# Reading a Mixed Surface: A Nanobody against an Archaeal eL8-Family Domain

## The site and the starting contacts

The chemical problem here was a surface that asked for two things at once. Greasy side chains from the target's helices and loops formed a patch that called for well-fitted hydrophobic partners. Around that patch sat lysines, arginines and a glutamate, which called for polar partners of the right charge. A binder had to satisfy both without putting the wrong chemistry in the wrong place.

The target was the ribosomal protein eL8/eL30/eS12/Gadd45 domain-containing protein from a Nitrososphaeria archaeon, possibly one domain of it. The binder was a nanobody. Every structure and every binding effect described here was computed, not measured in a laboratory.

Target sequence: MYTWRRKALSRTEDEALLQGIESSLGVITKTGKIVFGARNVEWALRGRRVKVVLTAKNAPPAIRARICSLTSKKGIPTFKSHKSNMELGEECGRPHMISTLAILDFGGSLVGQRLK

Starting nanobody sequence: QVQLQESGGGLVQPGGSLRLSCAASGDVRKIILEGWYRQSPGKQRELVATIVDLGGGPHVYSVKGRFTISRENAKNAWYLQMNSLKPEDTGVYYCHALDKDFRSSWGQGTQVTVSS

Co-folded model of the target and the binder:
């Protein structure tokens, strides 16, 4: 069971959220907080408030299985990205491949903005 | 906390149209996902349409092509345009918002009745 408590309501909603995250990784990295790497993500899951975890399309299955085990115990949403570890690195402005990342803060300036 | 209020429901003949409105107030800057759900008598609440925008642009999904979701950021509002209505569309329609902490807010619902 996932933490955000609405996962049972729609797979379409989950896909929309995943695509929104993927297209916004640069903005989230700049204005929010992302932890990169499987070991760092596991550490964050133990002691910090993780909102969501992404695993790369080509992440090793053992790593994804271990991450999903940890996130399911805490009810934290985990998505398999449509992007490779190389693409995730590029989207996050990093010089290395990223097989796993955790979002701790989506940032404050861009989400939910409303015009009057 | 985000407060939501629906309007625009009513009685309409088959083939008719309705436009539902959702007004949001409170911590609206925290919203990352806007949506519409419906609940028919004796059935579970189901997703109708959603918008996700995390700063990289909106991702819009609708379960039915007859239904279109749109957002007006200046008014902190989003809408559901329902065309070619059928008796099976009868139900209570709820607006929904998900914030950046993955907490859901719901309106109280607006009744839509499609009947001859």
């Amino acid at each position: 069971m996932y933490t955000w408590r609405r996962k049972a309501l729609s797979r379409t909603e989950d896909e929309a959220l995943l695509q929104g995250i993927e297209s916004s990784l640069g903005v989230i990295t700049k204005t929010g907080k992302i932890v990169f790497g499987a070991r760092n993500v596991e550490w964050a899951l133990r002691g910090r408030r993780v909102k969501v975890v992404l695993t790369a399309k080509n992440a090793p299955p053992a790593i994804r299985a271990r991450i999903c085990s940890l996130t399911s115990k805490k009810g934290i949403p985990t998505f398999k990205s449509h992007k490779s570890n190389m693409e995730l690195g590029e989207e996050c402005g990093r010089p290395h491949m990223i097989s796993t990342l955790a979002i701790l803060d989506f940032g404050g300036s861009l989400v939910g903005q409303r015009l009057k | 906390q985000v407060q939501l209020q629906e309007s625009g429901g009513g009685l309409v003949q088959p083939g008719g149209s309705l436009r539902l409105s959702c007004a949001a107030s409170g911590d609206v800057r925290k919203i990352i996902l806007e949506g519409w759900y419906r609940q028919s008598p004796g059935k579970q609440r189901e997703l109708v349409a959603t918008i996700v925008d995390l700063g990289g642009g909106p991702h819009v999904y609708s379960v039915k092509g007859r239904f279109t979701i749109s957002r007006e950021n200046a008014k902190n509002a989003w809408y559901l345009q329902m065309n070619s209505l059928k008796p099976e569309d009868t139900g209570v329609y709820y607006c929904h918002a998900l914030d950046k902490d993955f907490r859901s807010s719901w309106g109280q619902g607006t009744q839509v009745t499609v009947s001859s």

Numbering ran straight along each chain, not by an antibody scheme.

In the starting model, the binder's L54, in CDR2, lay against the target's G20, I21 and F106, while its neighbor V52 covered A16 and L17 on a target helix. From CDR3, F102 filled a greasy spot lined by L17, P77 and F106. Charge was matched at two places: binder E34 formed a salt bridge with target R114, and binder D101 formed one with target K51. This starting nanobody was the first reference.

## CDR1 and the CDR3 loop

The first mutant carried I32V/L98Q, and its predicted binding was strongly reduced. In the reference, I32 in CDR1 had only grazed the target's L17, and L98 in CDR3 had no lasting target contact. The mutant gave no trustworthy placement, so its new contacts could not be read. I32V trimmed a hydrophobic side chain and L98Q replaced one with a polar amide; either could have hurt, and the pair could not be separated. The reference stayed.

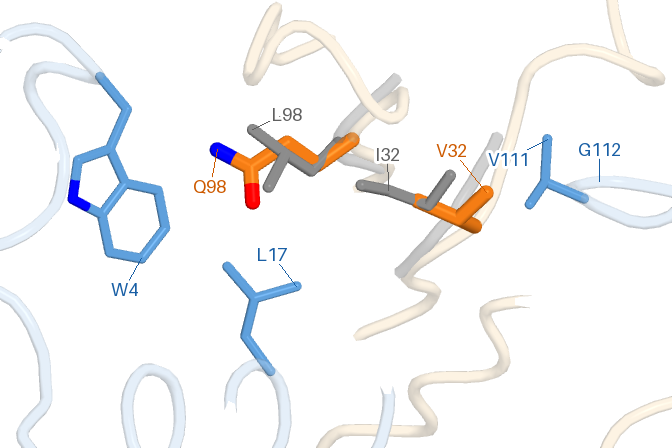
I32V and L98Q laid onto the earlier design's pose, with the old side chains gray, the new ones orange and target residues W4, L17, V111 and G112 blue. Dashes in these pictures mark polar contacts in a single prediction; some don't hold up in repeat predictions, and the text doesn't count them.

Next came R103G, also in CDR3, and again the mutant came out far behind in the prediction. R103 had made no steady contact with the target, so the contacts did not explain the size of the loss. One possible reason was that glycine removed the side chain entirely, but the model lost its confident docking and could not show what followed. The reference was unchanged.

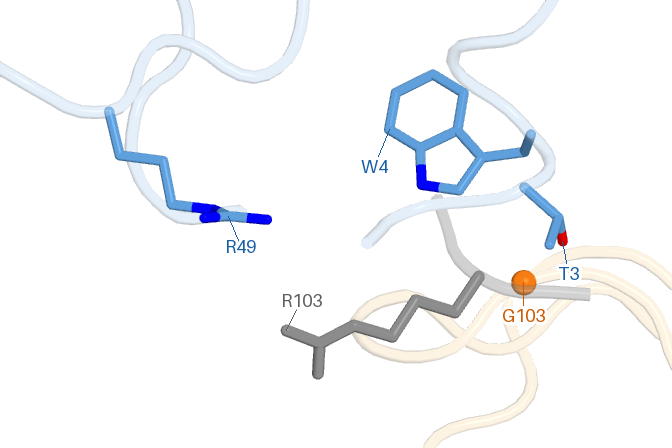
R103G in close-up, with target residues T3, W4 and R49.

The G56Y/F102K mutant paired a CDR2 mutation with a CDR3 mutation. Predicted binding was strongly reduced, and no reliable pose emerged. Before the change, the backbone of G56 had hydrogen-bonded to target S24, and F102 had packed against L17, P77 and F106. Lysine probably suited that greasy pocket poorly because it carried a charge, while tyrosine brought bulk to a position that had held none. Which mutation did more damage was unknown, and the reference stayed.

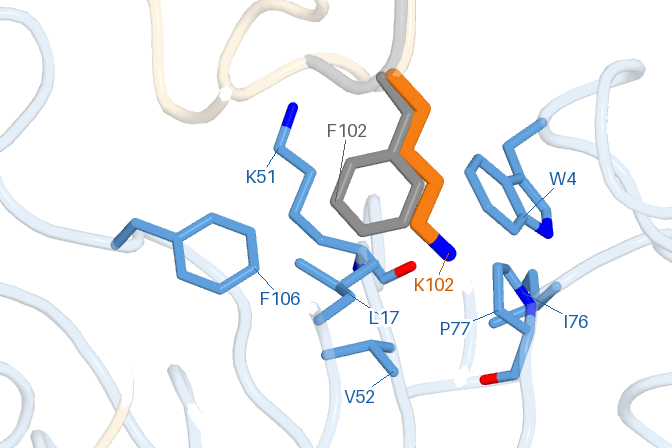
F102K laid onto the earlier design's pose, with target residues W4, L17, K51, V52, I76, P77 and F106.

With R29K/S104G, predicted binding was essentially unchanged, so the reference was kept. R29, in CDR1, had only skimmed target V111; K29 packed against L115 instead. Position 104, in CDR3, had no steady contact before or after. Elsewhere, binder Y61 lost its hydrogen bond to target Q19. R29K preserved the positive charge, which may be why so little changed overall.

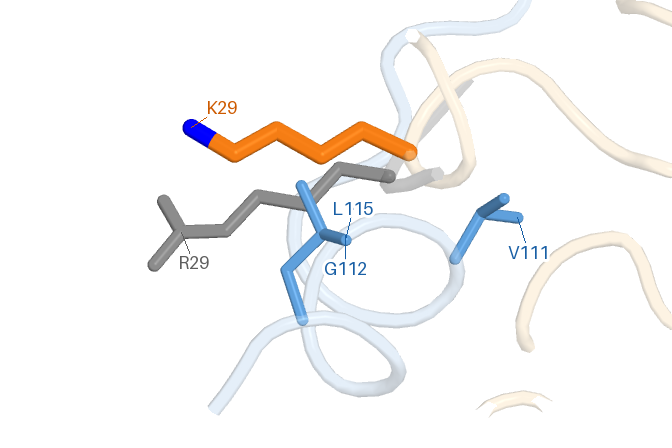
R29K in close-up, with target residues V111, G112 and L115.

## CDR2 and its neighbors

V52I was a single mutation in CDR2, and it left predicted binding far below the reference. V52 had packed against A16 and L17 on the target helix. Isoleucine was just as greasy but slightly larger, so the likely inference was that this spot had little room to spare. No dependable pose was available to confirm it. The reference stayed as it was.

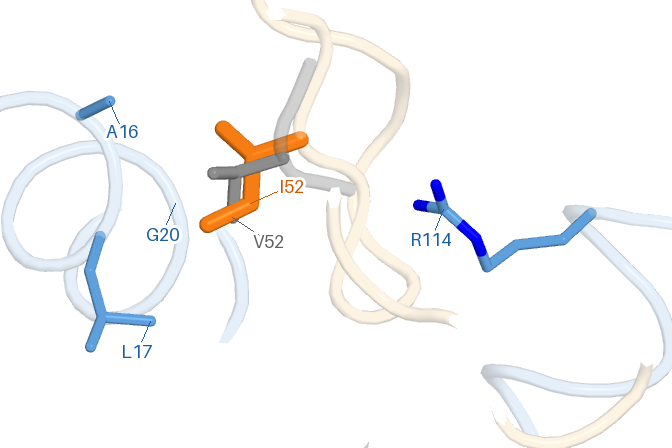
V52I in close-up, with target residues A16, L17, G20 and R114.

The T50M/L54D mutant also worked within CDR2, and it too fell far behind in the prediction. T50 had touched A16 only lightly, whereas L54 had been firmly set against G20, I21 and F106. Aspartate would have put a negative charge among those hydrophobic neighbors, a plausible cause of the loss. Still, T50M came along with it, and the model found no confident arrangement to inspect. The reference was retained.

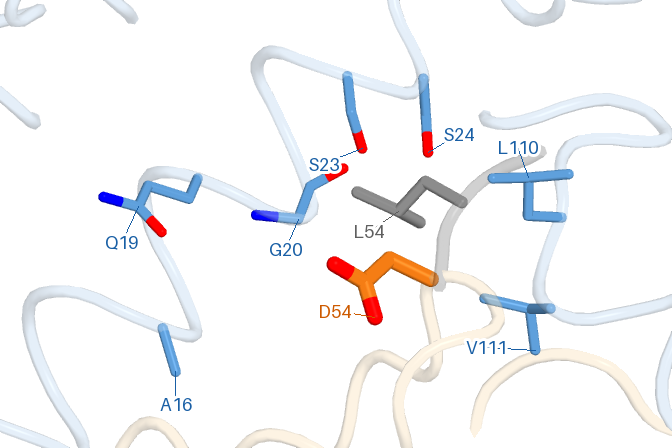
L54D in close-up, with target residues A16, Q19, G20, S23, S24, L110 and V111.

R103I returned to the CDR3 position where glycine had been tried. This time predicted binding was unchanged. Isoleucine, like the arginine before it, made no steady contact with the target. Read beside R103G, this suggested that the positive charge was dispensable, while having some side chain there may have mattered. With no gain to carry forward, the reference kept its arginine.

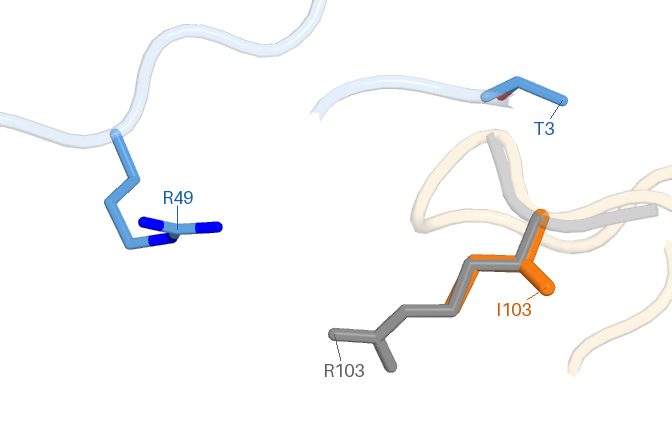
R103I in close-up, with target residues T3 and R49.

L33Q/L54M joined a CDR1 mutation to another test of position 54. The outcome was a large predicted loss. In the reference, L33 lay against target E13, and L54 sat against G20, I21 and F106. Methionine kept position 54 hydrophobic but changed its shape, and glutamine made position 33 polar; either might have contributed. Without a settled pose, the blame could not be divided. The reference did not move.

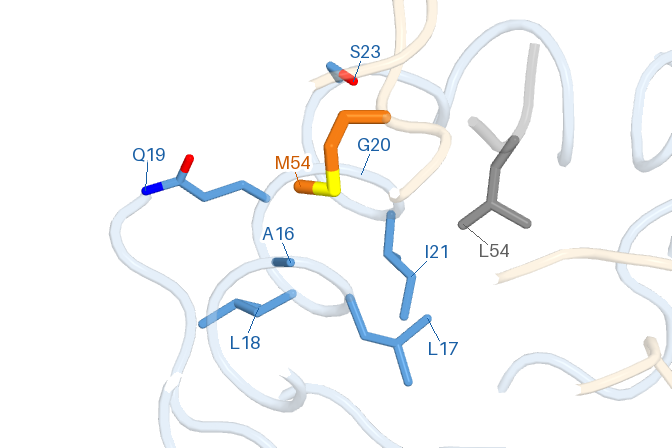
L54M laid onto the earlier design's pose, with target residues A16, L17, L18, Q19, G20, I21 and S23.

G57T, another CDR2 mutation, improved predicted binding and became the new reference. G57 had made no steady contact; the backbone of T57 now hydrogen-bonded to target S23. Nearby, binder H59 gained packing on A16 but lost its packing on G20 and its own hydrogen bond to S23, and Y61 let go of A16. The new backbone bond may have helped, though it did not come from the threonine side chain, and the mixed exchange around it left the gain only partly explained.

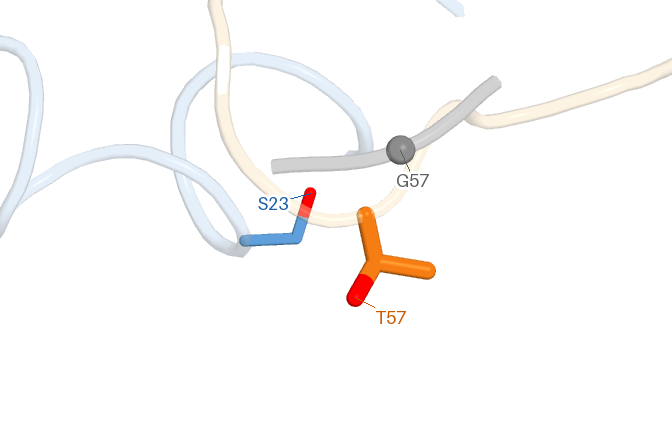
G57T in close-up, with target residue S23.

Built on that reference, G55M/H96Y was predicted to bind far worse. G55, in CDR2, had brushed S24 and V27, and H96, in CDR3, had been hydrogen-bonded to target E13. Methionine added a long side chain where there had been none, and tyrosine replaced histidine with a larger ring, so crowding was a reasonable suspicion at both places. The pose was too uncertain to tell them apart, and the G57T design remained the reference.

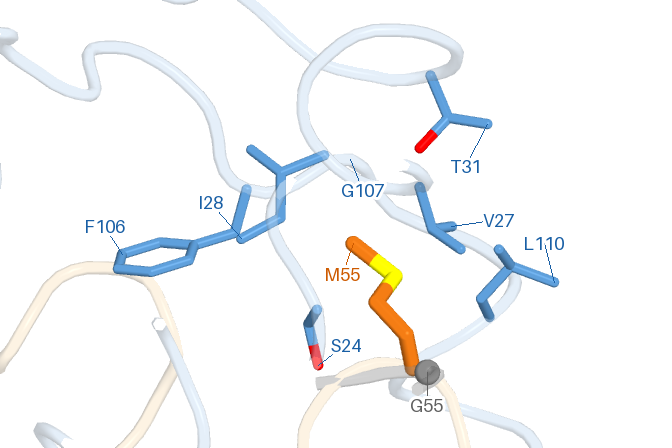
G55M in close-up, with target residues S24, V27, I28, T31, F106, G107 and L110.

## CDR3 beside the basic edge

K30S/S104A combined a CDR1 mutation with a CDR3 mutation, and the mutant came out ahead in the prediction. It became the reference. Neither new side chain held a steady target contact; S104 had only grazed L9, and A104 gave that up. The gains appeared elsewhere: I31 packed on R114, while L33 and L98 both reached L17. K30S removed a positive charge next door to I31, which may have eased the approach to R114, but the contacts did not prove it or separate the two mutations.

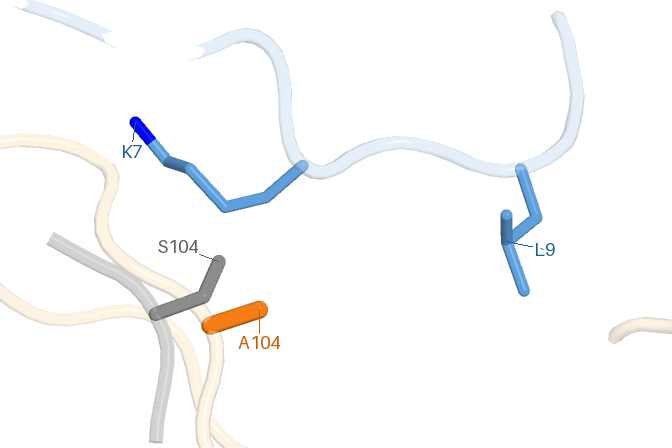
S104A in close-up, with target residues K7 and L9.

D101I, farther back in CDR3, sharply reduced predicted binding. The reference's D101 had formed a salt bridge with target K51; I101 merely skimmed that lysine. L33 and L98 also lost their packing on L17. The simplest inference was that a neutral, greasy side chain could not replace the acid's charge pairing. The reference kept D101.

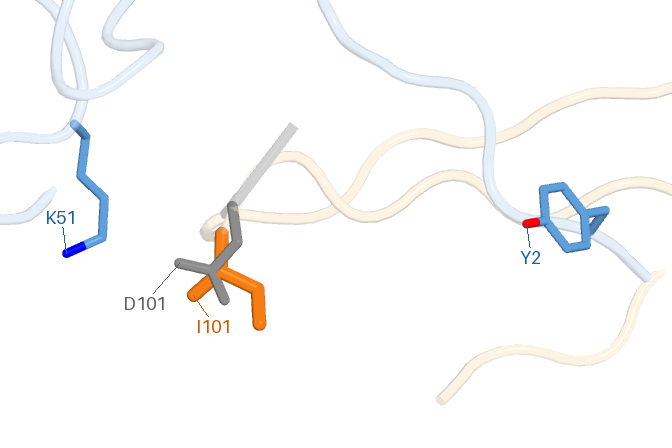
D101I in close-up, with target residues Y2 and K51.

Right beside it, K100D reversed a charge, and predicted binding was improved. This mutant became the reference. K100 had made slight contact with target K51 and F106, and D100 now packed on F106. I32 gained packing on L17, while L33 and L98 gave theirs up. Removing a positive charge from the neighborhood of K51 probably helped, although D100 did not form a salt bridge in the model.

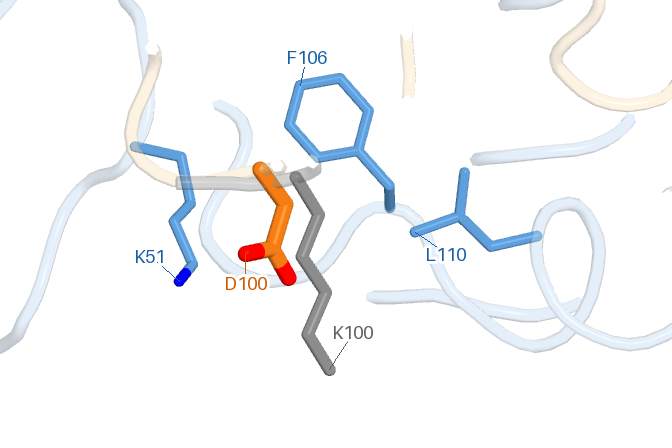
K100D in close-up, with target residues K51, F106 and L110.

## Hydrophobic fit in CDR1 and CDR2

L33M kept a hydrophobic side chain in CDR1, yet predicted binding was reduced, plainly though not drastically. Both leucine and methionine packed on target E13. There were gains: L54 reached L110, the backbone of D100 hydrogen-bonded to K51, and F102 packed on K51. Against them, I32 lost L17 and H96 lost its hydrogen bond to E13. Those losses may have outweighed the gains, but the contacts alone did not settle it. The reference held.

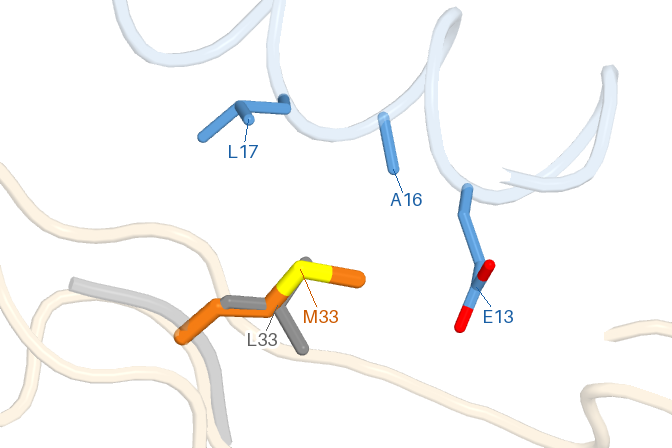
L33M in close-up, with target residues E13, A16 and L17.

I32Y, one position earlier, fell far behind the reference in the prediction. By this stage I32 was packed on both L17 and L110 of the target. Tyrosine was larger and carried a polar hydroxyl, so it was probably a poor match for a space that had suited isoleucine. The model offered no convincing pose, leaving the details open. Isoleucine stayed in the reference.

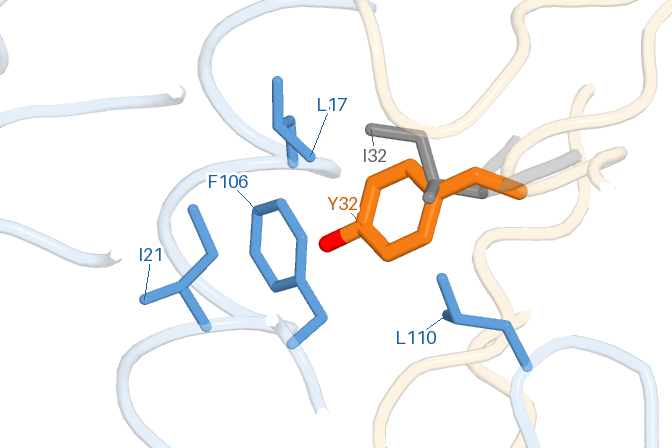
I32Y in close-up, with target residues L17, I21, F106 and L110.

L54I tested CDR2's central leucine on its own, and predicted binding was strongly reduced. L54 had packed on I21, I28 and F106, with its backbone hydrogen-bonded to S109. I54 kept I21 and F106 and gained G20, but lost I28 and the S109 bond. The backbone bonds from G56 to S24 and from T57 to S23 disappeared too, as did V52's packing on G20. New contacts from L33 to L17, H59 to S23 and Y61 to A16 did not compensate. Equal greasiness was evidently not enough; the change in side-chain shape probably disturbed the fit. The reference stood.

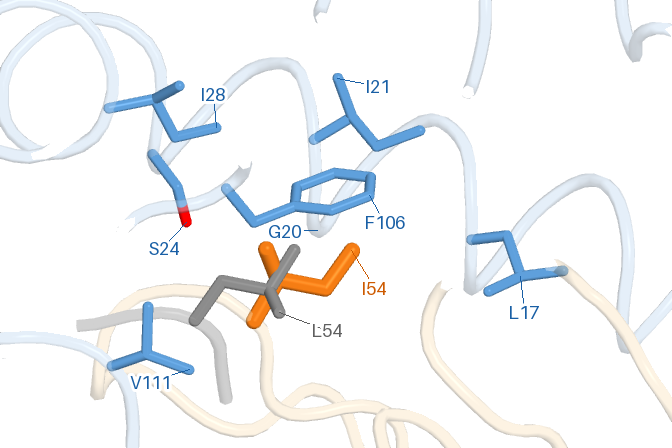
L54I in close-up, with target residues L17, G20, I21, S24, I28, F106 and V111.

The overall best was therefore the K100D mutant, which also carried G57T, K30S and S104A. Its predicted binding was far better than that of the starting nanobody.

Final nanobody sequence: QVQLQESGGGLVQPGGSLRLSCAASGDVRSIILEGWYRQSPGKQRELVATIVDLGGTPHVYSVKGRFTISRENAKNAWYLQMNSLKPEDTGVYYCHALDDDFRASWGQGTQVTVSS

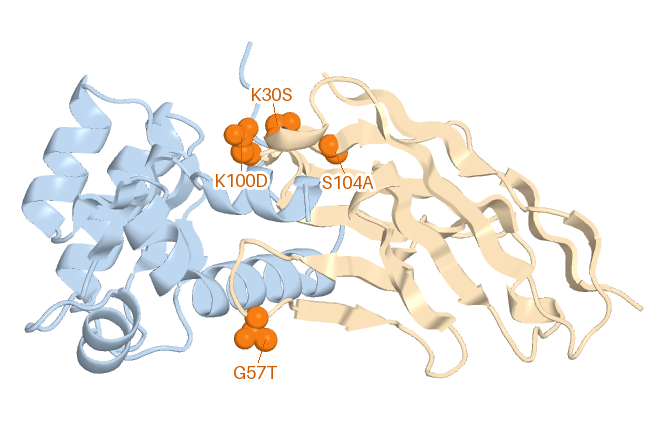
The whole final complex, with the target pale blue, the binder pale orange and the side chains that differ from the start shown as orange spheres.

## What this target wants from a binder

The predictions favored a closely fitted hydrophobic core. Leucine at binder position 54 served the target's I21, I28 and F106; isoleucine alone was much worse there, and aspartate and methionine failed in paired mutants. Valine at 52 suited A16 and L17 better than isoleucine did. Isoleucine at 32 suited L17 and L110 better than tyrosine, while the valine result remained tied to L98Q. Leucine at 33 was favored over methionine. F102 filled the pocket around L17, P77 and F106, and a lysine there looked unwise, though that test also included G56Y.

Around the core, the predictions favored matched charge. An acid at 101 paired with the target's K51, and in the final model with R49 as well; an acid at 100 was preferred to lysine. E34 kept its salt bridge with R114, and H96 its hydrogen bond to E13, although E34 was never varied and H96 only in a pair.

Some positions asked for less. Position 103 tolerated isoleucine but not glycine, and lysine could stand in for arginine at 29 when paired with S104G. Threonine at 57 was favored, as was the combination of serine at 30 with alanine at 104. For a new binder, the predictions favored keeping charge out of the greasy pocket, keeping extra positive charge away from K51, and treating even a small change of hydrophobic shape in CDR2 as a real risk.